Scientist: The target is a bacterial RelE-domain-containing protein, with this sequence: MTYKLVLSDEVRKQLKKMDKHVGLMLAKDMKKRLDGLTNPRQIGKALTGQFKGLWRYRVGSYRVICHIIDDELVVLALEVGHRKEIYK

The starting binder is a nanobody: QVQLVESGGGPVEAGGSLRLSCAASGRTSDIRLMAWFRQAPGKEREFLSVLYWDTGISSIADSVKGRFTMSRDPAKITVYLQMNGLKPEDTAVYYCAARPKSRSFFSDPGEDYYDWGQGTQVTVSS

Where does it sit?

Colleague: Mostly on the target's strands, where L54, I65, L76 and L78 form a hydrophobic patch beside H67 and E79. The binder's CDR3 also reaches a target loop carrying Q50 and F51. Numbering runs sequentially along each chain, with no antibody scheme. Every structure and outcome here is a computed prediction, and none is a measurement.

Scientist: Take the starting design as the reference. Is L33A+Y52Q an upgrade?

Colleague: No, it is predicted to be a large downgrade. In the reference, binder L33 in CDR1 rests against target L54 and L78, and binder Y52 in CDR2 against target L76 and L78. The variant has no reliable placement. Alanine is shorter and glutamine more polar, so the pair probably leaves those leucines poorly covered.

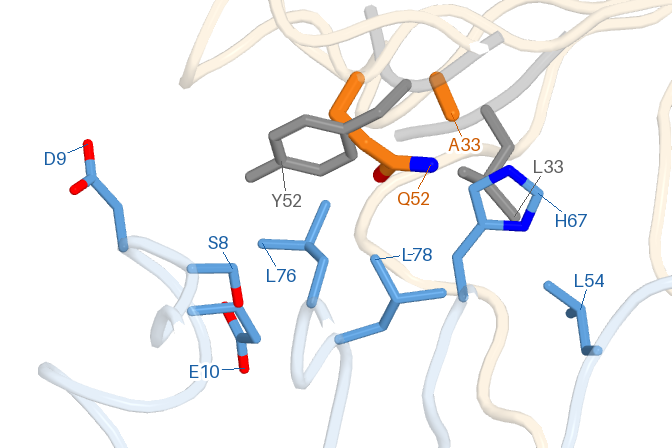
Binder edits L33A+Y52Q near target L54, L76 and L78, with old side chains gray, new ones orange and target residues blue. Dashes in these pictures mark polar contacts in a single prediction; some don't hold up in repeat predictions, and the text doesn't count them.

Scientist: Does the S104G+F105I variant retain less affinity than the reference?

Colleague: Yes, it is predicted to retain less. In CDR3, binder S104 hydrogen-bonds to target E79. Binder F105 lies against target F51, L54, I65, L78 and E79, and its backbone also bonds to E79. Glycine removes the hydroxyl, and isoleucine replaces a flat ring with a branched chain. Either could explain why the variant's position is uncertain.

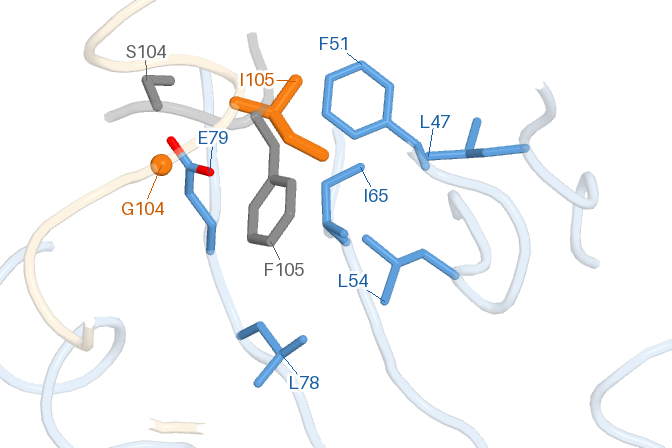
Binder edits S104G+F105I with target F51, L54, I65, L78 and E79.

Scientist: Rate K101Y+Y114R: helps, hurts, or neutral?

Colleague: It hurts badly in the prediction. Both sit in the binder's CDR3, where K101 grazes target E10 and Y114 leans on target Q50. Losing a positive charge near a glutamate, or a ring against Q50, might matter, but no trustworthy pose emerges to show which.

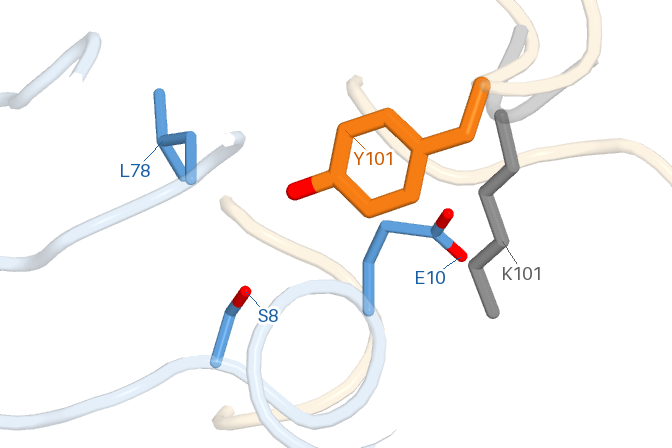
Binder edit K101Y near target S8, E10 and L78.

Scientist: Does I57L+F105L cost us anything in binding?

Colleague: No, it gains a great deal of predicted binding and becomes the reference. In CDR2, binder L57 keeps the isoleucine's contact with target I69 and adds E72. Binder L105 gives up target F51 and L54 but keeps I65, L78, E79 and the backbone bond. Binder V50 and S59 also gain backbone hydrogen bonds to target H67. Better seating of CDR2 may be the reason, though neither edit can take the credit alone.

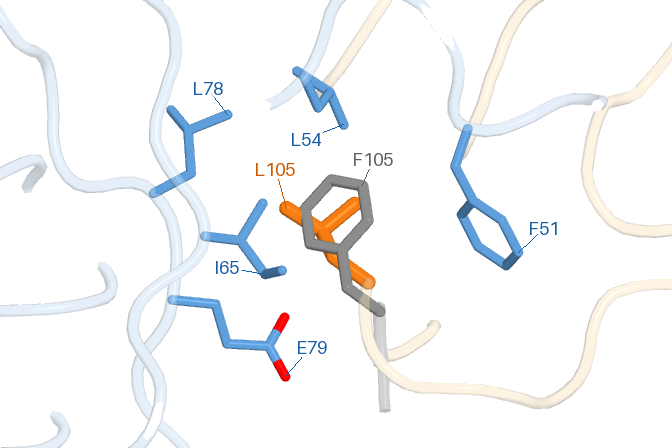
Binder edit F105L among target F51, L54, I65, L78 and E79.

Scientist: A basic question: what does L51F+S58N do to affinity?

Colleague: It sharply reduces predicted affinity. These CDR2 positions hardly reach the target: binder L51 brushes H67, and binder S58 brushes H67 and I69. The new phenylalanine has no stable contact, and the asparagine only skims target I69 and E72. Binder Y52 gains a bond to target H67, but framework F37 and F47 lose their hold on target Q50, K52 and G53. The larger side chains may disturb how the nanobody sits.

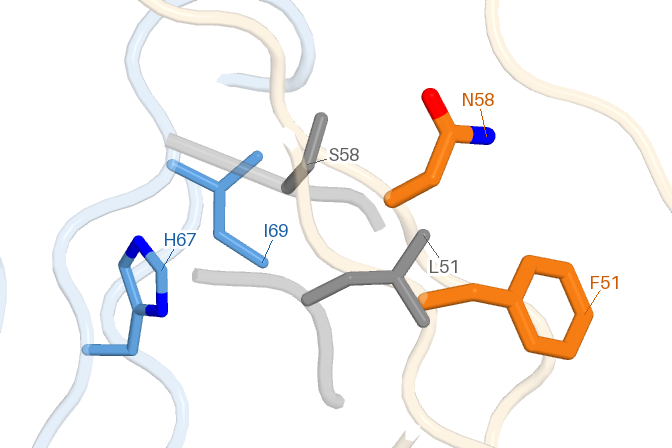
Binder edits L51F+S58N near target H67 and I69.

Scientist: Is S107Y+E111R an upgrade?

Colleague: No, a predicted downgrade. At binder 107 in CDR3, tyrosine grazes target F51 as serine does, and just reaches I86. At 111, either charge only skims target Q50. Meanwhile the backbone bonds from binder V50 and S59 to target H67 disappear, so the cost may be indirect.

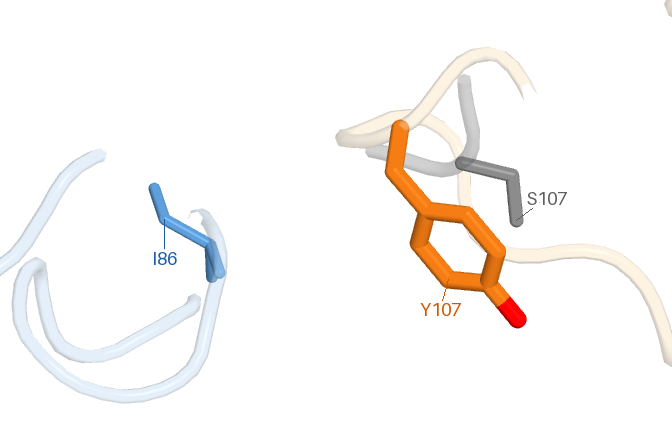
Binder edit S107Y beside target I86.

Scientist: Does L51K+F106W retain less affinity than the reference?

Colleague: Yes, less is expected. Binder F106 in CDR3 nestles among target R63, I65, E79, V80, G81 and I86. Tryptophan keeps them all and adds a hydrogen bond to the V80 backbone, while binder K51 loses the leucine's light touch on target H67. The binder moves, and its R32 loses a salt bridge to target E79. The extra bond does not rescue the pair, but the lysine could be at fault as easily as the bigger ring.

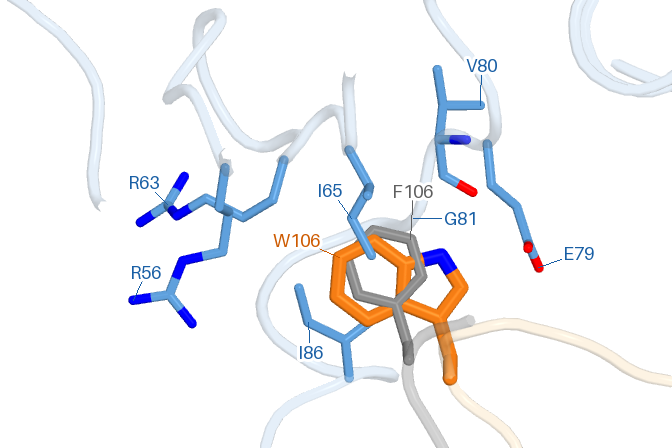
Binder edit F106W among target R63, I65, E79, V80, G81 and I86.

Scientist: How would you rate S104T+P109F?

Colleague: It hurts heavily, as modelled. Binder S104 bonds to target E79, and binder P109 lightly touches target F51. Threonine keeps a hydroxyl but adds a methyl, while phenylalanine removes proline's restraint on the backbone. A reshaped CDR3 is plausible, but the variant's pose is too uncertain to confirm it.

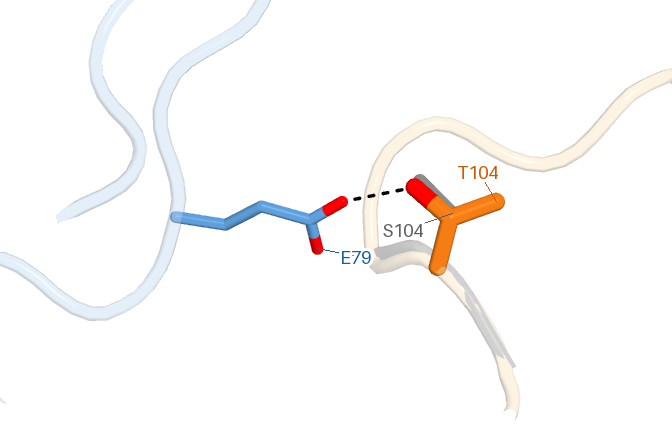
Binder edit S104T beside target E79.

Scientist: Does S58T+D108Y cost us any binding?

Colleague: Yes, much predicted binding is lost. At binder 58, threonine still brushes target I69 but no longer H67. At binder 108, aspartate grazes target F51, whereas tyrosine finds no lasting partner. Binder V50 and S59 also lose their bonds to target H67. The edited residues' own contacts are too faint to explain so large a drop.

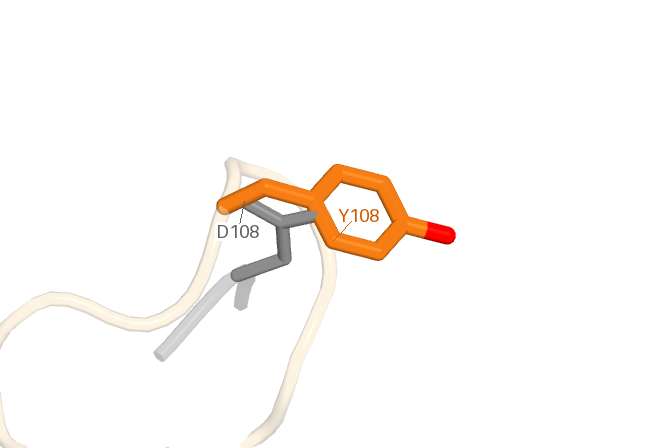
Binder edit D108Y, with no target residue close enough to be drawn.

Scientist: What does L105S+F106L do to affinity?

Colleague: It greatly reduces it, by the prediction. Binder L105 and F106 together cover the target from I65 and L78 across to G81 and I86. Serine is small and polar, and leucine lacks the ring's broad face. The variant cannot be placed with confidence, probably because too much nonpolar packing is gone.

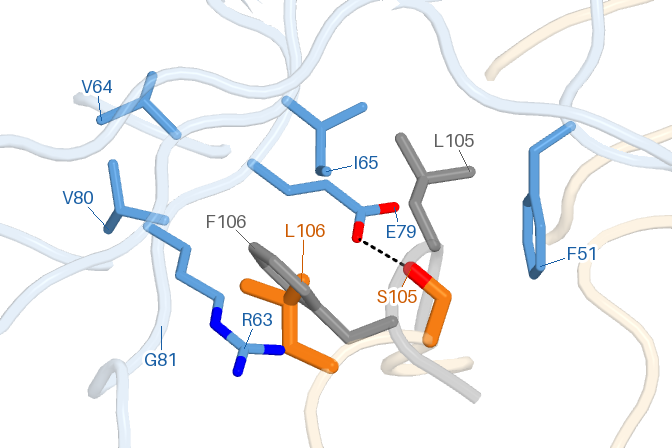
Binder edits L105S+F106L near target R63, I65, E79, V80 and G81.

Scientist: Is L105I+F106E an upgrade?

Colleague: No, a large computed downgrade, with no dependable pose. Isoleucine keeps binder 105 hydrophobic but changes its shape against target I65 and L78. Glutamate at 106 would put a negative charge beside target I65 and E79, where burial and repulsion could both be costly despite target R63 nearby.

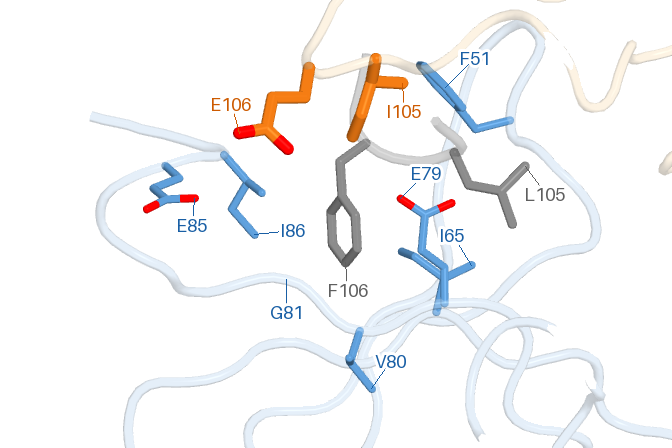
Binder edits L105I+F106E laid onto the reference pose, near target I65, E79, V80 and I86.

Scientist: Does L105V+G110S retain less affinity than the reference?

Colleague: Yes, far less is predicted. Binder V105 keeps target I65 and the backbone bond to E79 and picks up F51, but stops packing against L78 and E79. Binder G110 in CDR3 has a backbone bond to target Q50 that serine loses. Binder R32 also switches its salt bridge from target E79 to E10, approaching the like-charged K13. Valine may be too short, or the loop may need glycine's flexibility.

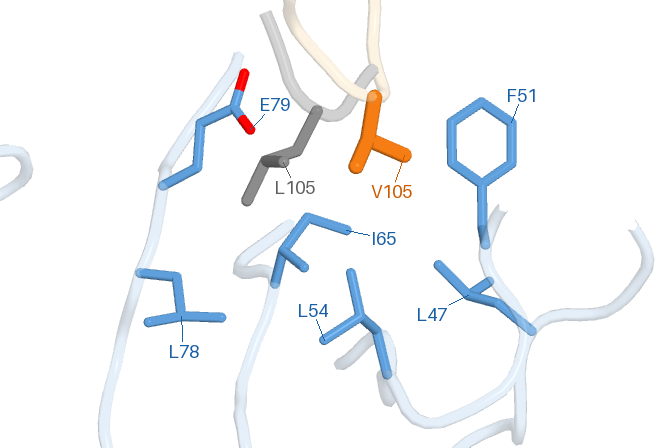
Binder edit L105V among target F51, L54, I65, L78 and E79.

Scientist: Rate S58T+L105F.

Colleague: It hurts a great deal in the model. Binder F105 keeps the leucine's contacts and adds target L54, while binder T58 loses the serine's faint touch on target H67. Framework F37 and F47 come away from target Q50, K52 and G53. S58T now appears in two much weaker variants, which makes it a suspect, though it is never tested alone.

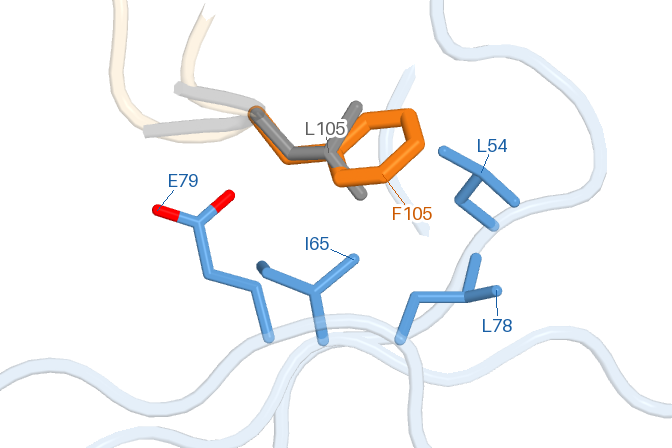
Binder edit L105F with target L54, I65, L78 and E79.

Scientist: Does L105F+Y113K cost us anything in binding?

Colleague: No, it gains predicted binding and becomes the reference. Binder F105 adds target L54, keeps I65 and L78, and holds its backbone bond to E79 without packing there. In CDR3, binder Y113 lies on target Q50 and F51, whereas lysine has no steady partner. The binder shifts: its L33 meets target F51, and its R32 trades the E79 salt bridge for hydrogen bonds to target S8 and the L78 backbone. Removing the tyrosine may allow this seating. Since L105F also appears in the previous step, restoring that ring is no guarantee by itself.

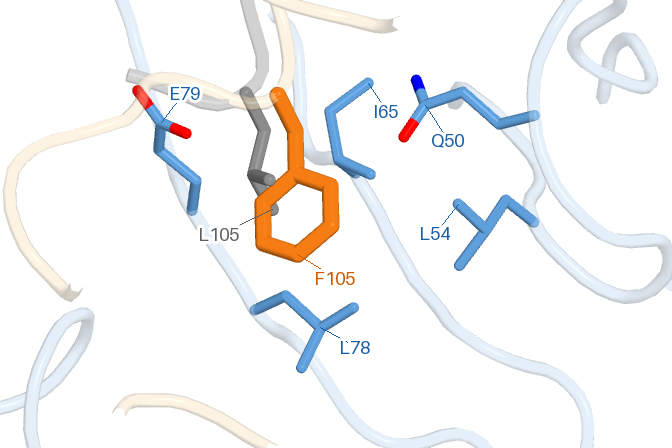
Binder edit L105F with target Q50, L54, I65, L78 and E79.

Scientist: And what does Y52F+R99L do to affinity?

Colleague: It reduces predicted affinity steeply. Binder Y52 now hydrogen-bonds to target H67, and binder R99 in CDR3 to target Q50. Phenylalanine keeps target L76 and L78 but loses H67, while leucine settles on target F51 instead of Q50. The pose moves, and binder R32 returns to target E79. The two lost polar links probably help hold the reference's orientation.

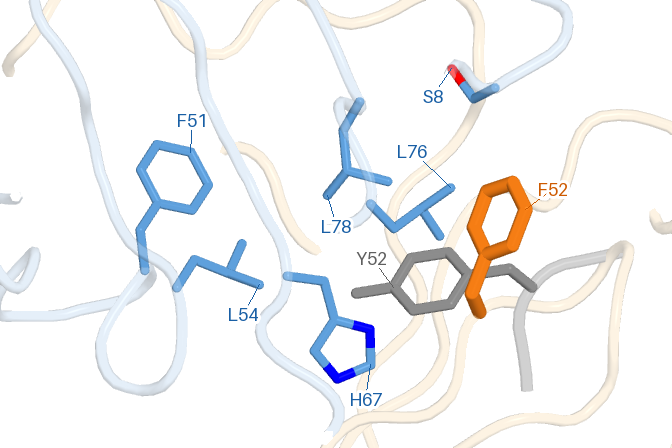
Binder edit Y52F near target H67, L76 and L78.

Scientist: Is F105N+P109N an upgrade?

Colleague: No, the prediction is a large downgrade, with no convincing pose. Binder F105 covers target L54, I65 and L78, and binder P109 rests on target Q50. Asparagine likely suits that hydrophobic patch poorly, and losing proline may loosen the loop.

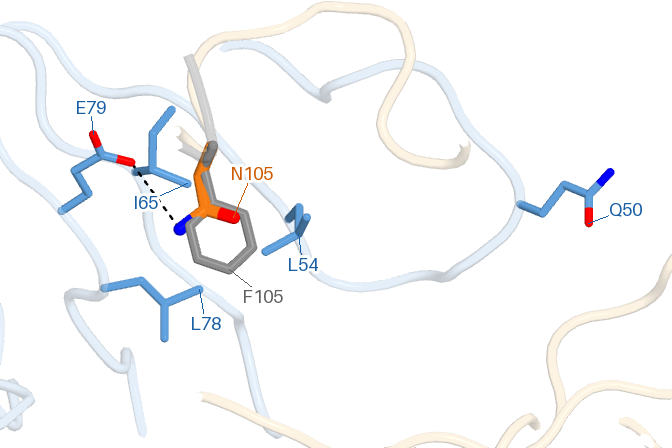
Binder edit F105N with target Q50, L54, I65, L78 and E79.

Scientist: Which design is best overall?

Colleague: The start plus I57L+Y113K, with position 105 back to phenylalanine. Its predicted binding is far better than the start's, and its interface is confidently modelled. Its sequence is: QVQLVESGGGPVEAGGSLRLSCAASGRTSDIRLMAWFRQAPGKEREFLSVLYWDTGLSSIADSVKGRFTMSRDPAKITVYLQMNGLKPEDTAVYYCAARPKSRSFFSDPGEDKYDWGQGTQVTVSS

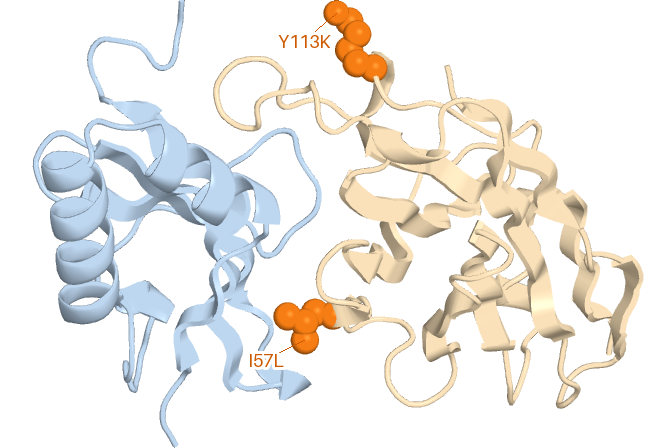
The whole final complex, target pale blue and binder pale orange, with side chains that differ from the start as orange spheres.

Scientist: So what does this target want from a binder?

Colleague: The predictions favor a hydrophobic CDR3 anchor: phenylalanine or leucine at binder 105 against target I65 and L78, phenylalanine at 106 between target R63 and I86, and serine at 104 bonding to target E79. In CDR2, they favor tyrosine at 52, covering target L76 and L78 while bonding to H67, and leucine at 57 against target I69. Around that core, binder R32 bonds to target S8 and the L78 backbone, binder R99 bonds to target Q50, and binder L33, F47 and V50 pack around target F51. Position 113 need not touch the target.

They disfavor small, polar or beta-branched residues at binder 105, a negative charge at 106, replacing P109, and extra bulk at marginal positions such as 51, 58, 107 and 108. Every step pairs two edits, so these preferences are inferred from combinations.